# Fitting a minibinder to an acidic and nonpolar face of a response regulator

Carboxylates are costly to take out of water unless they gain polar partners, whereas nonpolar side chains are readily buried. This site on a response regulator from Sphingobacteriaceae sets the two side by side, so a binder must accommodate both within a few helical turns.

Target sequence: MTTMYNPLILIAEDDPDDALMLKDAFSEINQPTVTFLNNGKLLIEHIQQLLLTNKLPNLIVIDLNMPVLDGRGVIKELQKNTETKNIPLVVLSTTKSKEDIDSVMALGASEFFTKPASFSDLVGITNTIATKWLNT

Starting minibinder, 83 residues: SIKLLSEEEGRRLVAEFRKYLKNYHEAIAARYENKQLQKQAKDDGDKAAADEYELTVHYLRKLVDIYDAEDRARGGGRDRDRN

Co-folded model of the target and the binder:
Amino acid sequence: MTTMYNPLILIAEDDPDDALMLKDAFSEINQPTVTFLNNGKLLIEHIQQLLLTNKLPNLIVIDLNMPVLDGRGVIKELQKNTETKNIPLVVLSTTKSKEDIDSVMALGASEFFTKPASFSDLVGITNTIATKWLNT
Amino acid sequence: SIKLLSEEEGRRLVAEFRKYLKNYHEAIAARYENKQLQKQAKDDGDKAAADEYELTVHYLRKLVDIYDAEDRARGGGRDRDRN
Repeated sequence: MTTMYNPLILIAEDDPDDALMLKDAFSEINQPTVTFLNNGKLLIEHIQQLLLTNKLPNLIVIDLNMPVLDGRGVIKELQKNTETKNIPLVVLSTTKSKEDIDSVMALGASEFFTKPASFSDLVGITNTIATKWLNT
Repeated sequence: SIKLLSEEEGRRLVAEFRKYLKNYHEAIAARYENKQLQKQAKDDGDKAAADEYELTVHYLRKLVDIYDAEDRARGGGRDRDRN
């Protein structure tokens, strides 16, 4: 399976423990370089700066519960803009609620994962994300 | 935020974790698991359990850092650069 060489991956996560753990999980699949933003507003601002230089992220990963602009707000904002609405956007959240999952997918998320109980499962999720969304 | 242990108590707890968690990968896996348990306890409204897990996560971070430093001193095979 071929993954994109040196993809631009943006992750919005406000909990520094979760950010570090997710960085470690991506490193286990040889994706050690990811860009973290501490909330949804900072993520949107970073994407806007990339657009000014004719760049786009290859993948966005977001949590739902973030200060300033939460994950639903991020999805809504990116869906309004034709330059960003087709960027793969994966939600990684603690919720197991089918209602929450369905609502996020209806907003335009590409995929939803519940944060798993084990680190090995988190690594498996990062591998699934890379295989599915970073080959195009 | 939780009340942390004294310096001596913290070192003793980390030493205790080190008896069961033998390397960097075991330490990060344990820290991850306890973070998820902390979140579940918070969702359940169990503040005492959430505080205990938070404390555990804090001191497991210290163990992770110890193994990271040891691996880097031995020329370990992991990329240890962090943002």

All structures and changes in binding described here come from computation, not experiment.

The binder's second helix runs past the target's acidic Asp15, Asp17, Asp18, Asp24 and Glu28 and its nonpolar Met21, Pro116, Ala117, Phe119 and Leu122. Its third helix reaches target Leu20. Each mutant is made from the best design so far, and its mutations are carried forward only where stated.

## The middle and flanks of the second helix

Tyr32Asp is predicted to be very damaging. The binder's tyrosine lies against target Met21, Leu122 and the stretch from Pro116 to Phe119, and hydrogen-bonds to the Pro116 backbone. With aspartate, the binder cannot be placed reliably. A short, charged side chain is probably a poor substitute for a ring in these largely nonpolar surroundings.

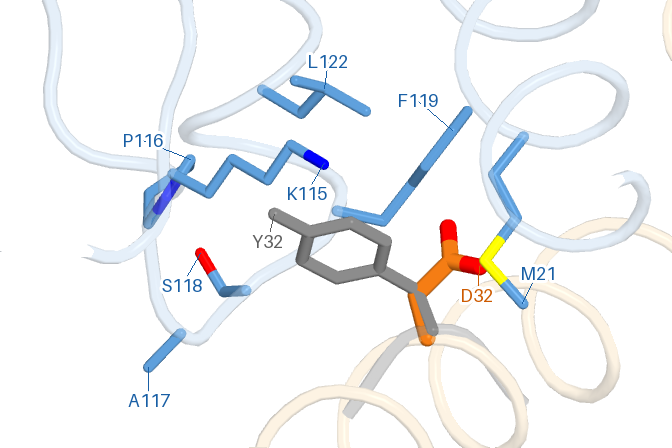
Tyr32Asp laid onto the earlier pose near target Met21, Pro116 and Phe119, with the old side chain gray, the new one orange and target residues blue. The close-ups each come from a single predicted structure, whose polar contacts are dashed; the text goes by what most predictions agree on, which may be fewer bonds.

With Tyr24Arg/Lys39Tyr, computed binding goes up, and both mutations are kept. Binder position 24 exchanges a hydrogen bond to target Asp24 for a salt bridge. Binder Lys39 pairs with target Asp18 but sits near the like charge of target Lys115; tyrosine instead hydrogen-bonds to Asp18 and rests against it and target Thr94. Either the new ion pair or better packing with less repulsion could explain the gain.

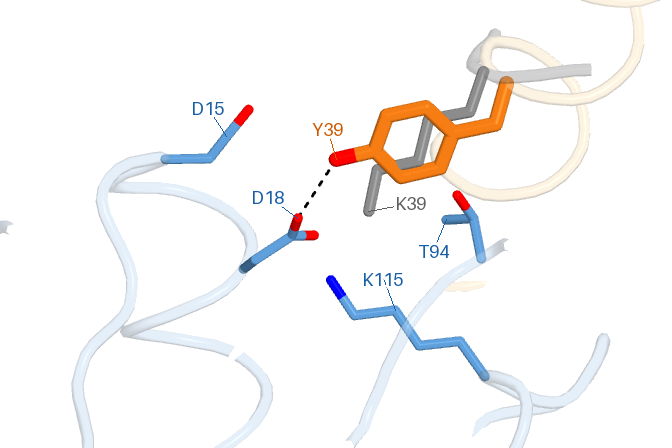
Lys39Tyr beside target Asp15, Asp18, Thr94 and Lys115.

The Gln40Gly mutant is predicted to bind far worse. The binder's glutamine only grazes target Lys96, so lost contact hardly explains why no dependable binding arrangement emerges. Glycine may weaken the second helix by making its backbone more flexible.

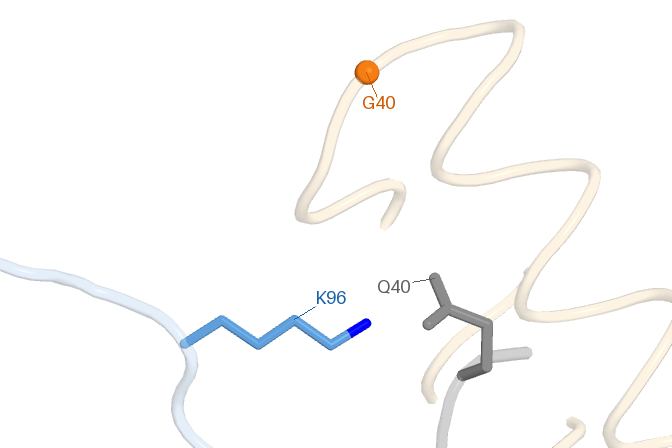
Gln40Gly laid onto the earlier pose, with target Lys96.

Arg31Lys/Arg82His lowers computed binding. Binder Arg31 lies on target Met21, whereas lysine forms salt bridges with target Asp15 and Asp17. The binder shifts: its Arg24 loses the bridge to target Asp24, and its Ile28 moves from target Asp24 and Phe119 to Leu20 and Met21. Position 82, in the binder's tail, has no lasting contact in either form. The new ion pairs may not repay what the shift costs.

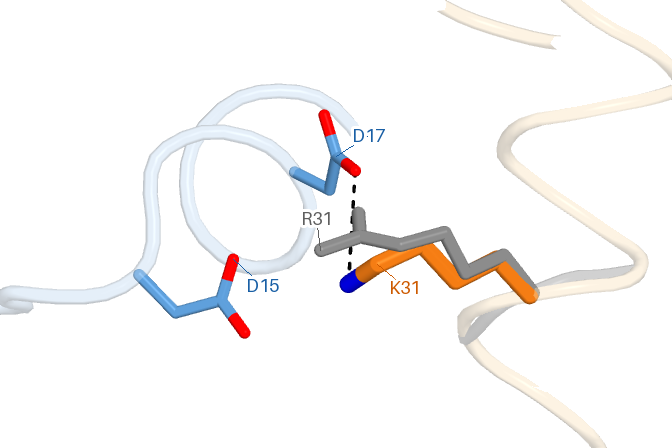
Arg31Lys near target Asp15 and Asp17, with the old binder laid onto the new pose.

## The target's Ala117 loop and the binder's tail

Gln36Met is predicted to be helpful and is carried forward. Both side chains reach from the second helix to target Ala117. The partner is unchanged, so the likely benefit is chemical: a thioether suits alanine's methyl group better than an amide does, and sheds water more easily.

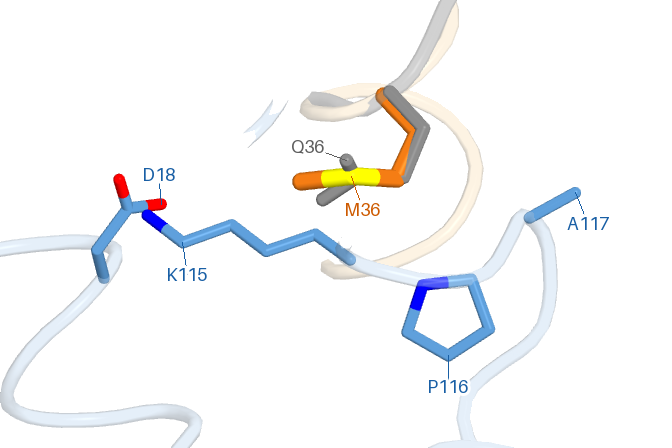
Gln36Met with target Asp18, Lys115, Pro116 and Ala117.

Asp81Lys sends computed binding sharply down. Neither residue at this tail position holds on to the target, yet the binder moves. Its Arg24 gains target Glu28 and the Asp24 backbone, and its Asn34 gains target Asp17, while its Tyr32 loses target Leu122 and Pro116, hydrogen bond included. That loss may be the cost, but the contacts do not explain how the tail causes it.

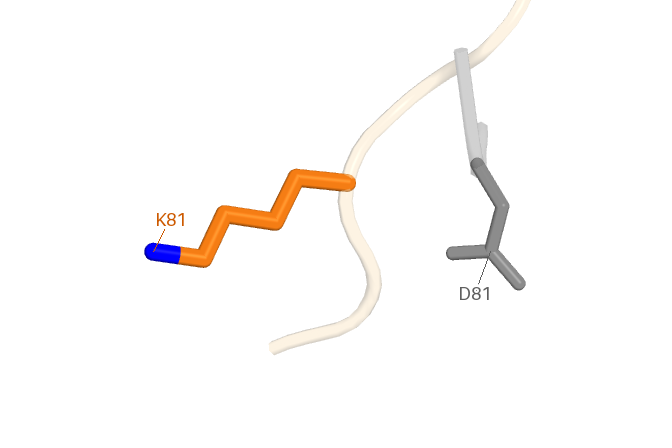
Asp81Lys, with the old binder laid onto the new pose and no target residue near enough to draw.

## The surface around target Met21 and Phe119

Ile28Val/Ala29Thr/Tyr32Phe is predicted to be very harmful. Binder Val28 still meets target Asp24 and Phe119, and Thr29 presses on Phe119 where alanine only brushes it. Phenylalanine retains the tyrosine's packing partners but has no hydroxyl to donate to the backbone of target Pro116. The missing bond is a plausible cause, although the other mutations may contribute.

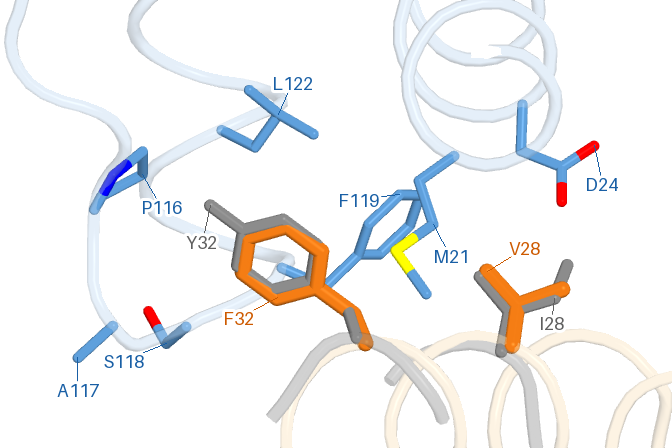
Tyr32Phe and Ile28Val among target Met21, Asp24, Pro116 and Phe119.

With Ala29Val alone, computed binding falls steeply. The binder's alanine makes only glancing contact with target Phe119, and the valine mutant yields no trustworthy model of the complex. The cause is therefore unclear.

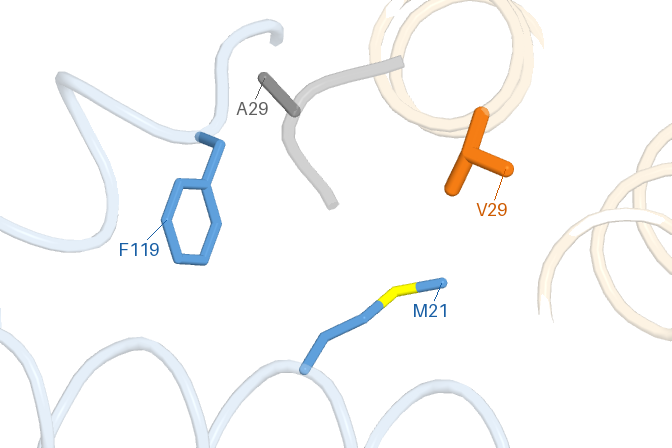
Ala29Val laid onto the earlier pose, beside target Met21 and Phe119.

Tyr32Trp/Lys35Arg is predicted to bind much worse. Beforehand, binder Tyr32 is bonded to target Pro116, and binder Lys35 bridges target Asp15 and Asp17 while touching Met21. Afterward, the binder's placement is uncertain. Both replacements are larger and present their hydrogen-bond donors differently, so either might spoil the fit.

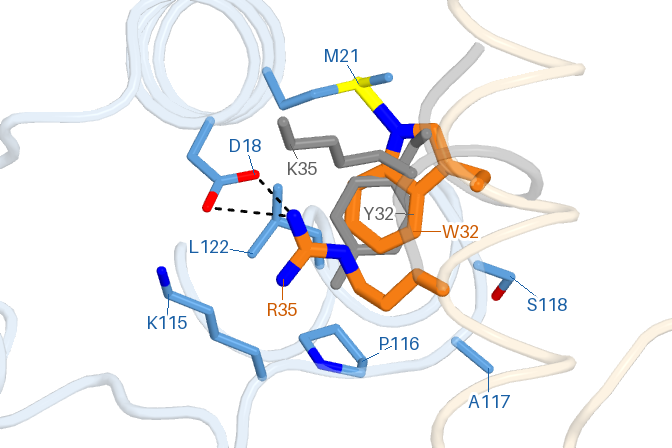
Tyr32Trp and Lys35Arg with target Asp18, Met21, Pro116 and their neighbors.

Under Ala29Val/Arg31Met/Asp68Glu, computed binding rises greatly, making this the best design so far. Binder Val29 now settles against target Phe119. Binder Arg31, which in the preceding design bridges target Asp24, gives way to a methionine lying along target Asp17 and Met21. Position 68, on the third helix, makes no persistent contact before or after. Elsewhere, binder Ile28 gains target Leu20, and binder Lys35 switches from target Asp17 to Asp18.

A more continuous nonpolar surface may underlie the gain, but no single mutation can be credited. Since Ala29Val alone is predicted to be very damaging, its effect appears to depend on the accompanying changes.

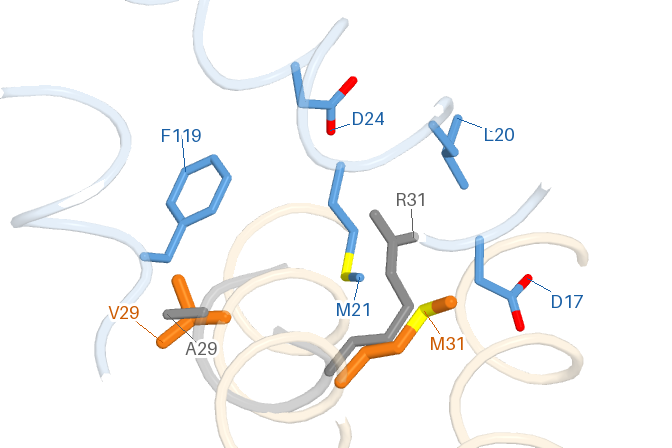
Arg31Met and Ala29Val with target Asp17, Leu20, Met21, Asp24 and Phe119.

## From target Leu20 across to the Pro116 loop

Ile28Tyr/Asp81Asn/Arg82Lys is predicted to be strongly damaging. Binder Ile28 spans target Leu20, Asp24 and Phe119; tyrosine trades Phe119 for Met21. Binder Met31 loses target Asp17 and Met21, and binder Lys35 leaves Met21 while regaining Asp17. The bulky ring may displace its neighbors, though the tail mutations, which make no stable contacts, cannot be ruled out.

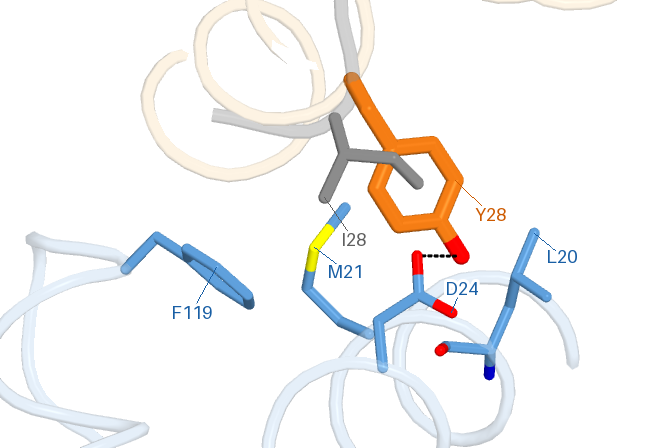
Ile28Tyr beside target Leu20, Met21, Asp24 and Phe119.

For Ile28Met/Glu33Asp/Arg61Met, computed binding goes far down. Binder Met28 also trades target Phe119 for Met21. Binder Glu33 skims target Ala117 and Ser118, whereas aspartate hydrogen-bonds to the Phe119 backbone. On the third helix, Met61 keeps target Leu20 but forfeits arginine's salt bridge to target Asp17. Binder Met31 loses Asp17 too, and Lys35 returns to it from target Asp18. These changes may together outweigh the new hydrogen bond.

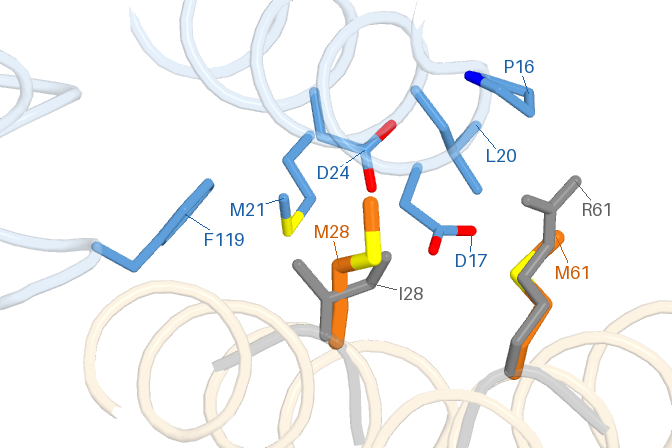
Ile28Met and Arg61Met with target Asp17, Leu20, Met21 and Phe119.

The His25Asn/Tyr32Glu/Arg82Lys mutant is predicted to bind far more weakly. It removes the binder's His25 and Tyr32 rings, both of which touch target Phe119, and no convincing docked structure results. As with aspartate, a carboxylate at position 32 is a likely culprit, though here it is not tested alone.

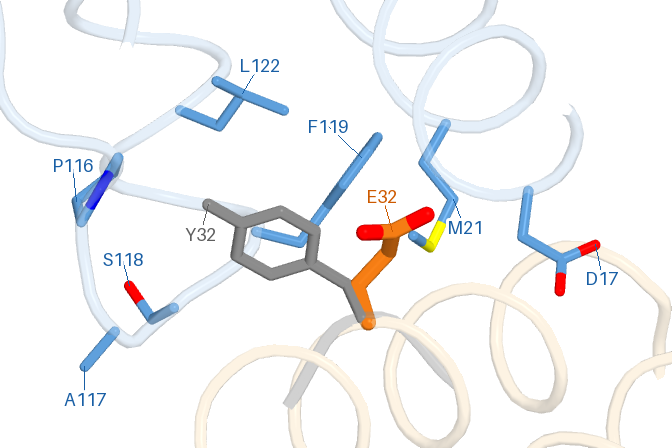
Tyr32Glu laid onto the earlier pose, near target Met21, Pro116 and Phe119.

Tyr32Phe/Val57Met brings a large drop in computed binding. Phenylalanine again preserves the ring's contacts without the hydrogen bond to target Pro116. On the third helix, Met57 leans on target Asp17, which valine scarcely reaches, and binder Lys35 loses its bridge to target Asp18. The similar fate of both phenylalanine mutants suggests that the hydroxyl matters, although neither isolates it.

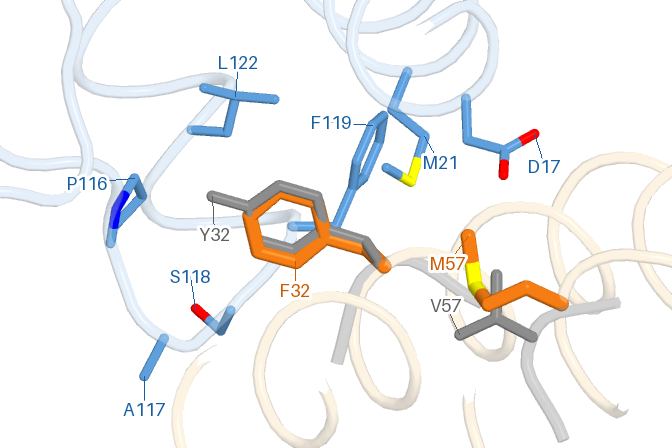
Tyr32Phe and Val57Met with target Asp17, Met21, Pro116 and Phe119.

Ile28Met/Glu33Asn/Lys35Tyr is predicted to be highly harmful. This time binder Met28 keeps target Phe119 while adding Met21, and Asn33 bonds to the Phe119 backbone. At binder position 35, salt bridges to target Asp15 and Asp18 give way to packing and a hydrogen bond to Asp15, while binder Tyr39 loses its hold on Asp18. Removing a positive charge from this acidic cluster is a reasonable explanation.

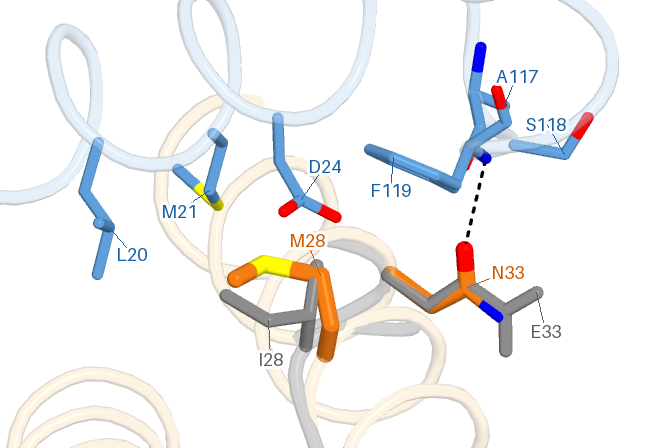
Ile28Met and Glu33Asn near target Leu20, Met21, Ala117 and Phe119.

Met36Phe is predicted to be tolerated, leaving computed binding about the same, so methionine stays. The ring keeps target Ala117 and adds Pro116, but binder Lys35 loses its bridge to target Asp18. The gain and loss may cancel.

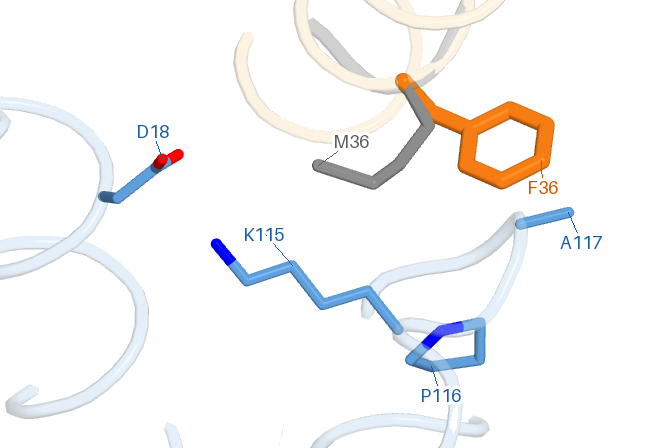
Met36Phe with target Asp18, Lys115, Pro116 and Ala117.

## The whole interface

The best design overall carries Tyr24Arg/Ala29Val/Arg31Met/Gln36Met/Lys39Tyr/Asp68Glu. It is predicted to bind far better than the starting design, through a confidently modelled interface.

Final sequence: SIKLLSEEEGRRLVAEFRKYLKNRHEAIVAMYENKMLQYQAKDDGDKAAADEYELTVHYLRKLVDIYEAEDRARGGGRDRDRN

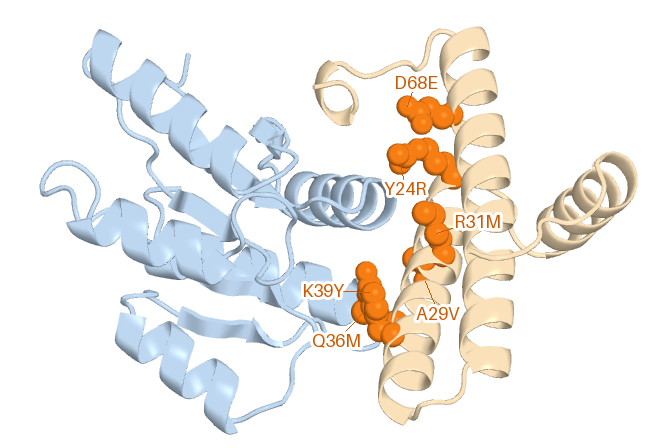
The final complex, with the target pale blue, the binder pale orange and side chains that differ from the start as orange spheres.

The predictions favor a helix centered on binder Tyr32, whose ring packs among target Met21, Phe119 and Leu122 while its hydroxyl reaches the Pro116 backbone. Around it they favor nonpolar binder residues: Ile28, Val29 in the company of Met31 and Glu68, and methionine or phenylalanine at position 36.

For the acidic border, they favor binder Arg24 at target Asp24, binder Lys35 at target Asp15 and Asp18, and binder Arg61 at target Asp17. Near the positive charge of target Lys115, the binder's neutral Tyr39 serves as a partner for Asp18.

They argue against replacing Tyr32 or putting glycine at position 40 and, less directly, against changing Ile28 or Lys35. Even a charge reversal in the tail is predicted to be costly, and added contacts seem to offer little when they pull the central side chains away from their partners.